Q: The target is an FkbM family methyltransferase from Alphaproteobacteria.

Target sequence: MRRISGRIPAFEKARLSNRTYSQEGEDRVLARLFDTQETGFYVDVGAFHPFLYSNTQIFYETGWRGLNIDATPGSMTLFRRFRPHDTNVEIGIGASPATIKFFIFNVGALNTFDEALAKARAVEPFRIEKVVEVPVLPLSDVLARHLPAGTAIDFLTVDVEGRDLEVLRSNDWERFRPRYVLAELFGSKVEDGRDDELTVYLRELGYVPVAKTVNTWFFEDSAQAV

Starting nanobody: EVQLVESGGGLVQPGGSLRLSCAASGRIDGITEMGWFRQAPGKGRELVASIFVIPGETYYPDSVEGRFTISRDNAKRMVYLQMNSLRAEDTAVYYCAAFEYESKYSVEPYWGQGTQVTVSS

Folding the sequences together gives this model.
Amino acid sequence: MRRISGRIPAFEKARLSNRTYSQEGEDRVLARLFDTQETGFYVDVGAFHPFLYSNTQIFYETGWRGLNIDATPGSMTLFRRFRPHDTNVEIGIGASPATIKFFIFNVGALNTFDEALAKARAVEPFRIEKVVEVPVLPLSDVLARHLPAGTAIDFLTVDVEGRDLEVLRSNDWERFRPRYVLAELFGSKVEDGRDDELTVYLRELGYVPVAKTVNTWFFEDSAQAV
Amino acid sequence: EVQLVESGGGLVQPGGSLRLSCAASGRIDGITEMGWFRQAPGKGRELVASIFVIPGETYYPDSVEGRFTISRDNAKRMVYLQMNSLRAEDTAVYYCAAFEYESKYSVEPYWGQGTQVTVSS
Repeated sequence: MRRISGRIPAFEKARLSNRTYSQEGEDRVLARLFDTQETGFYVDVGAFHPFLYSNTQIFYETGWRGLNIDATPGSMTLFRRFRPHDTNVEIGIGASPATIKFFIFNVGALNTFDEALAKARAVEPFRIEKVVEVPVLPLSDVLARHLPAGTAIDFLTVDVEGRDLEVLRSNDWERFRPRYVLAELFGSKVEDGRDDELTVYLRELGYVPVAKTVNTWFFEDSAQAV
Repeated sequence: EVQLVESGGGLVQPGGSLRLSCAASGRIDGITEMGWFRQAPGKGRELVASIFVIPGETYYPDSVEGRFTISRDNAKRMVYLQMNSLRAEDTAVYYCAAFEYESKYSVEPYWGQGTQVTVSS
């Protein structure tokens, strides 16, 4: 007689691994930090794509919800399709209300907000087809408009192509205090990242580093730490 | 690295059809857009079709709109170019291209070696 109790069925073998969507495993680090919390709320600035390099998709799959923000024209089409229960906002984040140029190429993957990069990329067969203006608001303004009433932010993840500190400075930290903040510090070893301007800014707000991946640093609000 | 191998080129009469194939291999995790470019003798390389991997949105220049169709098979890691109503001016070397995201905002283009398409009577 075949005994089933001593074997791992094939369908359960998939549960012995952990899916990741993130670039560096950031989503798995977050999942560990929240291992006793069944649901929560995220804010993703520079959300980019609902799956590719996503720090939030594994949470959406388990019932978390969030606010996805990206300035790229048309970026929220995918989020509306695959994140219908999230709030999806096509807006840029910056220090003050403004507009910024977005350079649209004949190949969408080359589109960029960086004018110097756009000019460097605009060599045959690639060309700029259109330049559009995209609205920008402070993070505090976008959160005030779109964060559901009474919602605590469990984590804020920021990845806006070298403008992470500007985004963070645009938040109203008296009103909107995520438990964790994720931001990128390129080329930083642990000892170098301690003195980075972004780290200093967050430390002055009471956020301390608690983890990192290759380029992503994880900061926890010391007032919320247990 | 991403590696691209084109096939399906050849000689065809005006008004005929060809189907080009492009096999992608290697580290394809970051590829979000693929396309076909062509280069006629003495001319620069030009885009003839592109496709976003998700949701599959396509783009065509006016010169081939309605005649060329790009499609993708995710499971087989293949991209296809169906070329109908071929004209002499479609004669070129056709290149497959892939655009790999090395990060959210850092994109690297990769090219295949090309396949010759010749349209002549």

A: All structures and outcomes here are computed predictions, so experiments might show something different.

Q: Numbering each chain sequentially, what does the first trial, p.Tyr101Gln in the binder's CDR3, do?

A: It is predicted to boost binding greatly and becomes the baseline. Like tyrosine, glutamine lies against target Phe48 and Leu52 and hydrogen-bonds through its backbone to target Tyr53. It gives up contact with target Ala109 and settles against Tyr53. A slimmer, flexible side chain may fit this aromatic patch more comfortably.

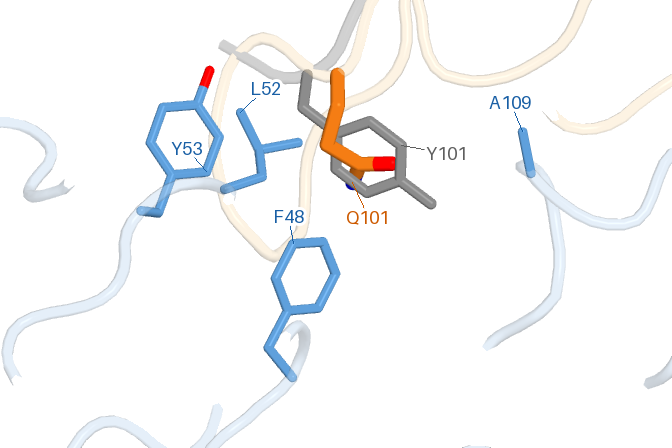
The p.Tyr101Gln mutation, with the old side chain gray, the new one orange, and target Phe48, Leu52, Tyr53 and Ala109 blue. In every panel, a dashed line is a polar contact in that particular model; the description keeps to bonds found in a majority of the models.

Q: What about p.Ser103Thr, further along CDR3?

A: It is predicted to be harmless but no help, so the baseline stays. Serine and threonine both only graze target Gln23 and Tyr53, and the added methyl group finds no new partner.

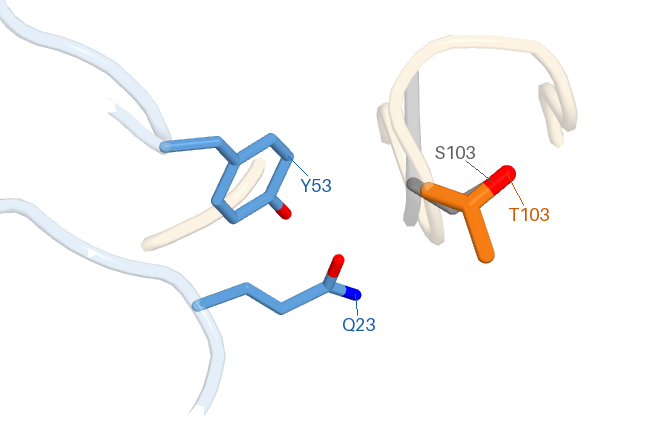
The p.Ser103Thr mutation beside target Gln23 and Tyr53.

Q: How does p.Phe99Ile in CDR3 fare?

A: It underperforms in silico and is dropped. Phenylalanine rests against target Val107, Ala109 and Phe126, while isoleucine misses Phe126. The binder's own Val107 also loses touch with target Ala109. Being hydrophobic seems insufficient here without the ring's reach.

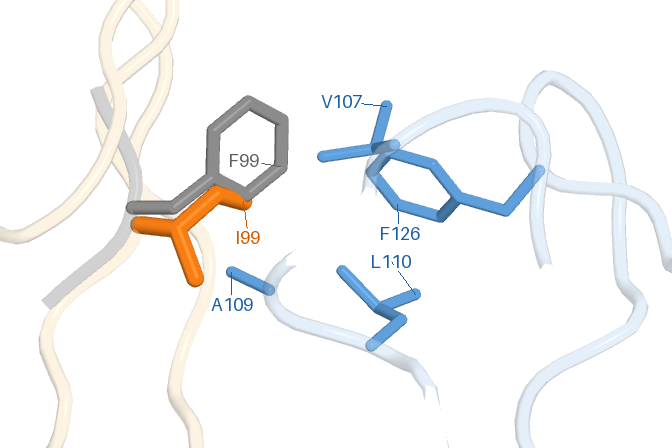
The p.Phe99Ile mutation with target Val107, Ala109, Leu110 and Phe126.

Q: And p.Pro55Glu + p.Glu102Leu, in CDR2 and CDR3?

A: The pair is expected to help, and both join the baseline. Position 55 touches target Leu78 before and after. The backbone at 102 keeps its hydrogen bond to target Gln23 but loses the one to Tyr53. These contacts don't explain the gain, and this trial alone cannot credit either mutation.

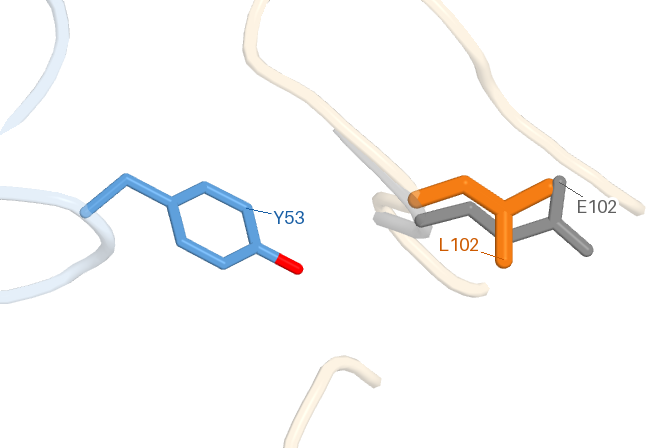
The p.Glu102Leu mutation next to target Tyr53.

Q: What comes of p.Gly30Lys + p.Ile54Glu, in CDR1 and CDR2?

A: The predicted effect is neutral, and neither is kept. Lys30 reaches target Leu52 and Tyr53, where glycine has no lasting contact. Ile54 only brushes target His49, whereas Glu54 hydrogen-bonds to it and meets target Leu78. Elsewhere, binder Lys104 gains contact with target Tyr53, while binder Leu102 loses its backbone bond to target Gln23. Extra contacts need not make a better design.

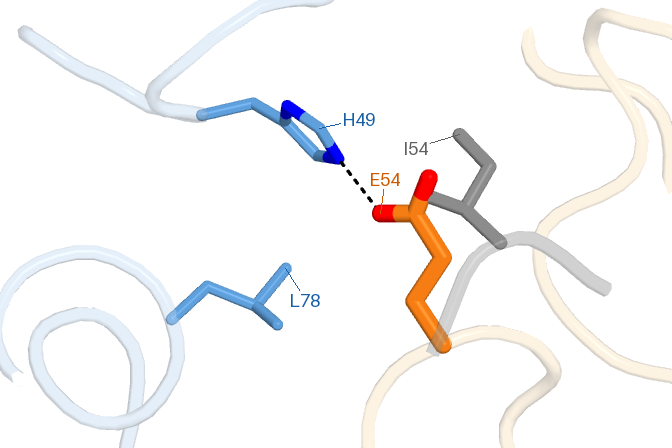
The p.Ile54Glu mutation with target His49 and Leu78.

Q: What does p.Ile54Trp do at that same CDR2 position?

A: It outperforms the baseline in silico and is carried forward. In place of isoleucine's glancing contact, tryptophan hydrogen-bonds to target His49 and nestles against His49, Phe51 and Leu78. Glutamate also bonds to His49, so the broad ring may be what matters, although glutamate's accompanying mutation clouds the comparison.

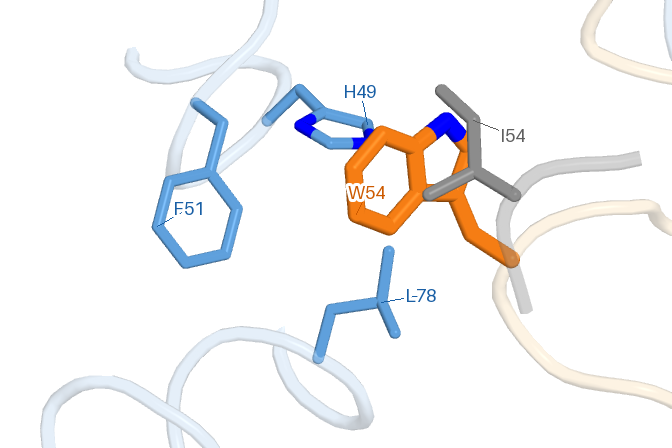
The p.Ile54Trp mutation among target His49, Phe51 and Leu78.

Q: How about p.Glu55Pro + p.Leu102Ile, in CDR2 and CDR3?

A: Together they are predicted to diminish binding, so the baseline stands. Pro55 lacks glutamate's contact with target Leu78, though binder Trp54 picks up target Phe82. In this baseline the Leu102 backbone bonds to target Gln23 and Tyr53, and isoleucine retains only the Tyr53 bond. From this trial alone, either mutation could be responsible.

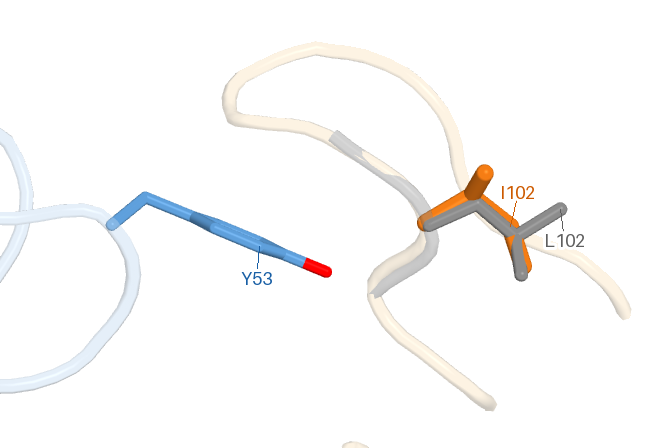
The p.Leu102Ile mutation beside target Tyr53.

Q: What happens with p.Glu33Asn + p.Leu102Pro, in CDR1 and CDR3?

A: The predicted effect is strongly negative, and both are discarded. Glu33 touches target Val107 and hydrogen-bonds to the backbone of Gly108 and Ala109. The shorter asparagine touches Gly108 and Ala109 but bonds only to Ala109. Pro102 meets target Ala109 and loses the backbone bonds to Gln23 and Tyr53.

The binder also shifts. Its Leu47 and Ser50 gain contacts around target Asn106 and Val107, but its Arg45 leaves target Glu124 and Pro125, and its Trp54 leaves target Phe51. Proline, rigid and lacking an amide hydrogen, may distort the loop, but the mutations' effects cannot be separated.

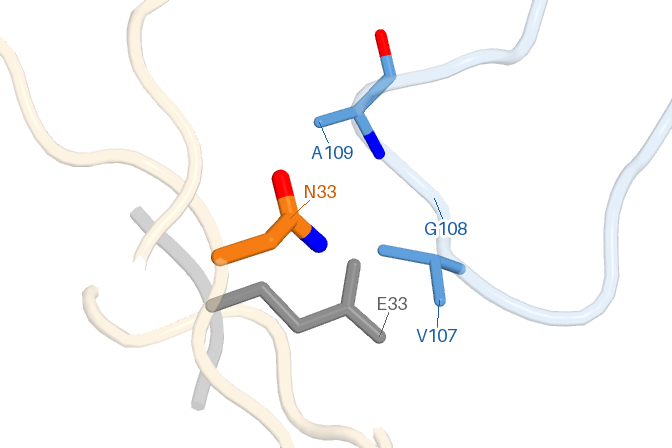
The p.Glu33Asn mutation with target Val107, Gly108 and Ala109.

Q: And p.Tyr105His in CDR3?

A: It is expected neither to help nor to hurt, so tyrosine stays. Both rings lie along target Asp159, Val160 and Glu161. Tyrosine hydrogen-bonds to the Asp159 backbone and, through its own backbone, to target Arg121. Histidine bonds instead to Asp159 and the Glu161 backbone, while binder Lys104 loses its salt bridge to Asp159. The gains and losses may cancel.

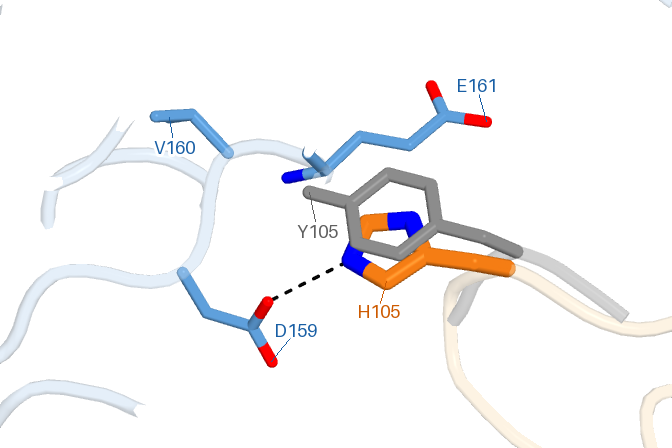
The p.Tyr105His mutation alongside target Asp159, Val160 and Glu161.

Q: What does p.Leu102Ile do by itself?

A: Alone it is predicted to be harmless, and the baseline is unchanged. This CDR3 position again keeps its backbone bond to target Tyr53 and loses the one to Gln23, which therefore looks dispensable. That points to Pro55, alone or in combination, as the likely cause of the setback with p.Glu55Pro + p.Leu102Ile.

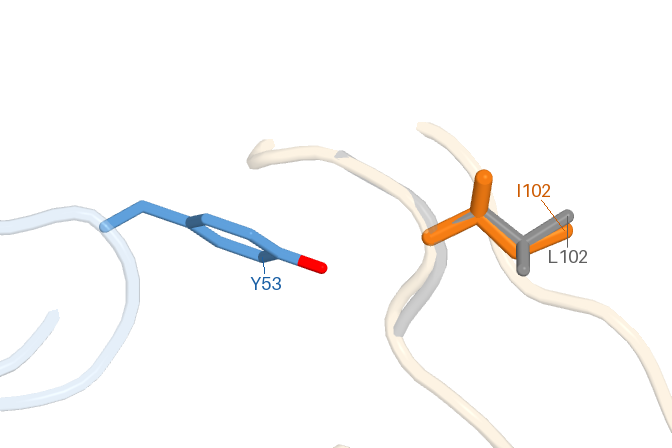
The p.Leu102Ile mutation near target Tyr53.

Q: And a polar residue there, with p.Leu102Gln?

A: It roughly matches the baseline in silico, so leucine remains. Glutamine also holds the backbone bond to target Tyr53 without the one to Gln23. This position appears to work mainly through its backbone, which would explain why such different side chains are tolerated.

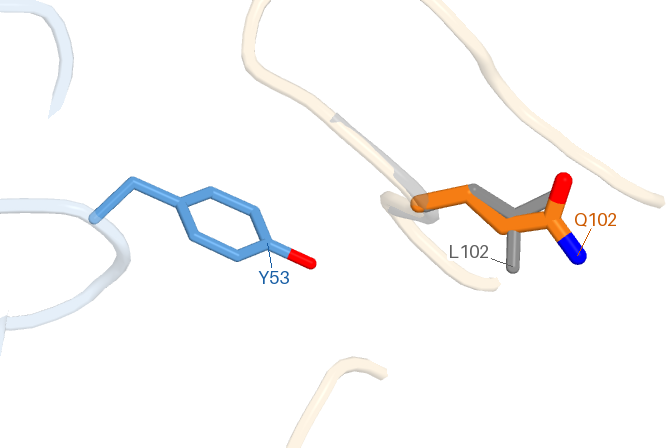
The p.Leu102Gln mutation near target Tyr53.

Q: How does p.Phe99His in CDR3 turn out?

A: It is predicted to be very harmful and is rejected. The variant cannot be placed reliably on the target, so its contacts are unknown. Phenylalanine sits among target Val107, Ala109 and Phe126, and a smaller, more polar ring plausibly suits that greasy patch poorly. With the isoleucine result, this suggests that both size and hydrophobicity matter.

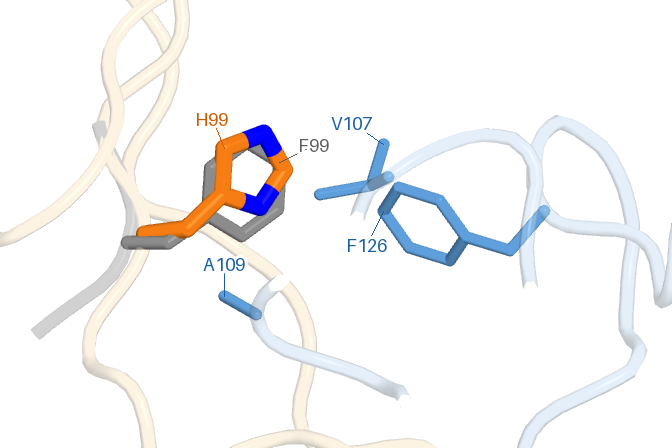
The p.Phe99His variant laid onto the earlier design's pose, with target Val107, Ala109 and Phe126.

Q: What about p.Phe52Asn + p.Ser103Glu, in CDR2 and CDR3?

A: This pair is expected to hurt and is not adopted. Phe52 leans on target Gly108, whereas asparagine makes no stable contact. Glu103, like serine, only skims target Gln23 and Tyr53, and binder Tyr105 loses its backbone bond to target Arg121. Losing the ring is a plausible cause, but the new charge could also contribute.

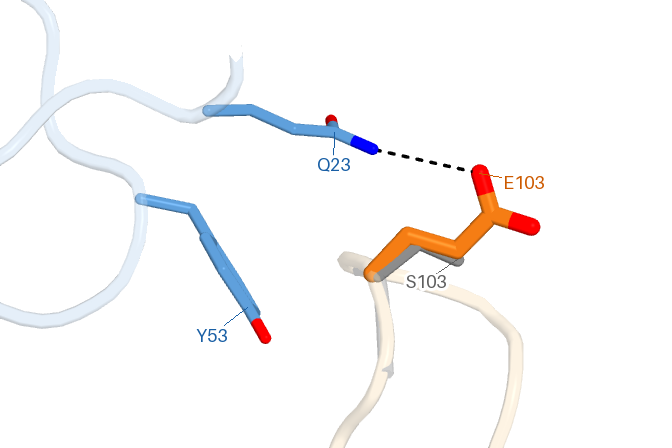
The p.Ser103Glu mutation beside target Gln23 and Tyr53.

Q: What is the effect of p.Lys104Gly in CDR3?

A: It is predicted to diminish binding sharply, so lysine stays. Lysine hydrogen-bonds to the backbone of target Gly46, lies against Phe48 and Asp159, and forms a salt bridge with Asp159. Glycine keeps none of this. Binder Gln101 also loses target Leu52, and binder Leu102 and Tyr105 lose their hydrogen bonds to target Tyr53 and Asp159, respectively. The long, positive side chain probably anchors the loop, and glycine's flexibility may add to the damage.

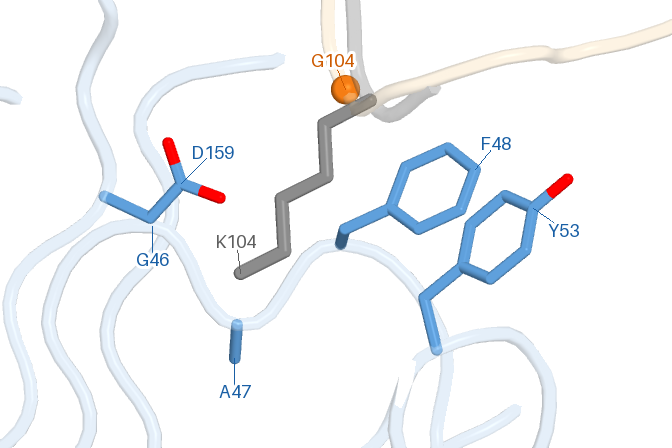
The p.Lys104Gly mutation with target Gly46, Ala47, Phe48, Tyr53 and Asp159.

Q: Which design comes out best overall?

A: The one carrying p.Ile54Trp + p.Pro55Glu + p.Tyr101Gln + p.Glu102Leu. It far outperforms the start in silico, and its interface is predicted with confidence.

Final sequence: EVQLVESGGGLVQPGGSLRLSCAASGRIDGITEMGWFRQAPGKGRELVASIFVWEGETYYPDSVEGRFTISRDNAKRMVYLQMNSLRAEDTAVYYCAAFEQLSKYSVEPYWGQGTQVTVSS

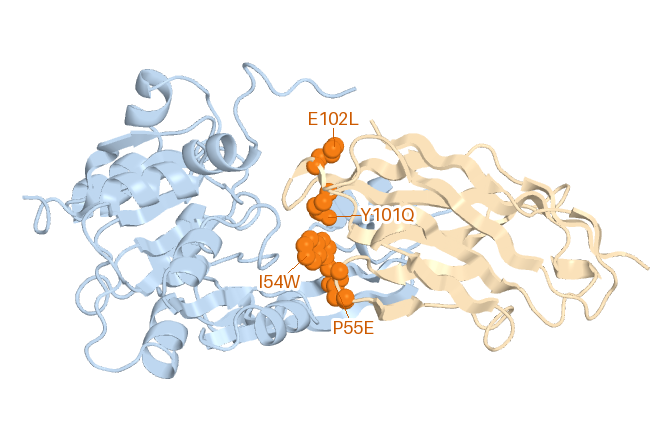
The whole final complex, with the target pale blue, the binder pale orange, and side chains that differ from the start as orange spheres.

Q: So what does this target want from a binder?

A: The predictions favor a firmly anchored CDR3. That means a long, positive Lys104 by target Asp159, a hydrophobic aromatic Phe99 against target Val107, Ala109 and Phe126, and glutamine over tyrosine at 101. In CDR2 they favor a broad Trp54 ring by target His49, Phe51 and Leu78, and probably glutamate over proline at 55.

Binder Glu33 and Phe52, near target Gly108, look worth keeping, though the evidence comes from paired mutations. Framework Phe37, Arg45 and Trp111 cover the area around target Pro125 and Phe126, but no trial tests them. The binder has more freedom at 102 (leucine, isoleucine or glutamine), 103 (serine or threonine) and 105 (tyrosine or histidine).

The predictions argue against a smaller or more polar residue at 99, against removing the side chain at 104 and, less certainly, against proline at 55 or 102.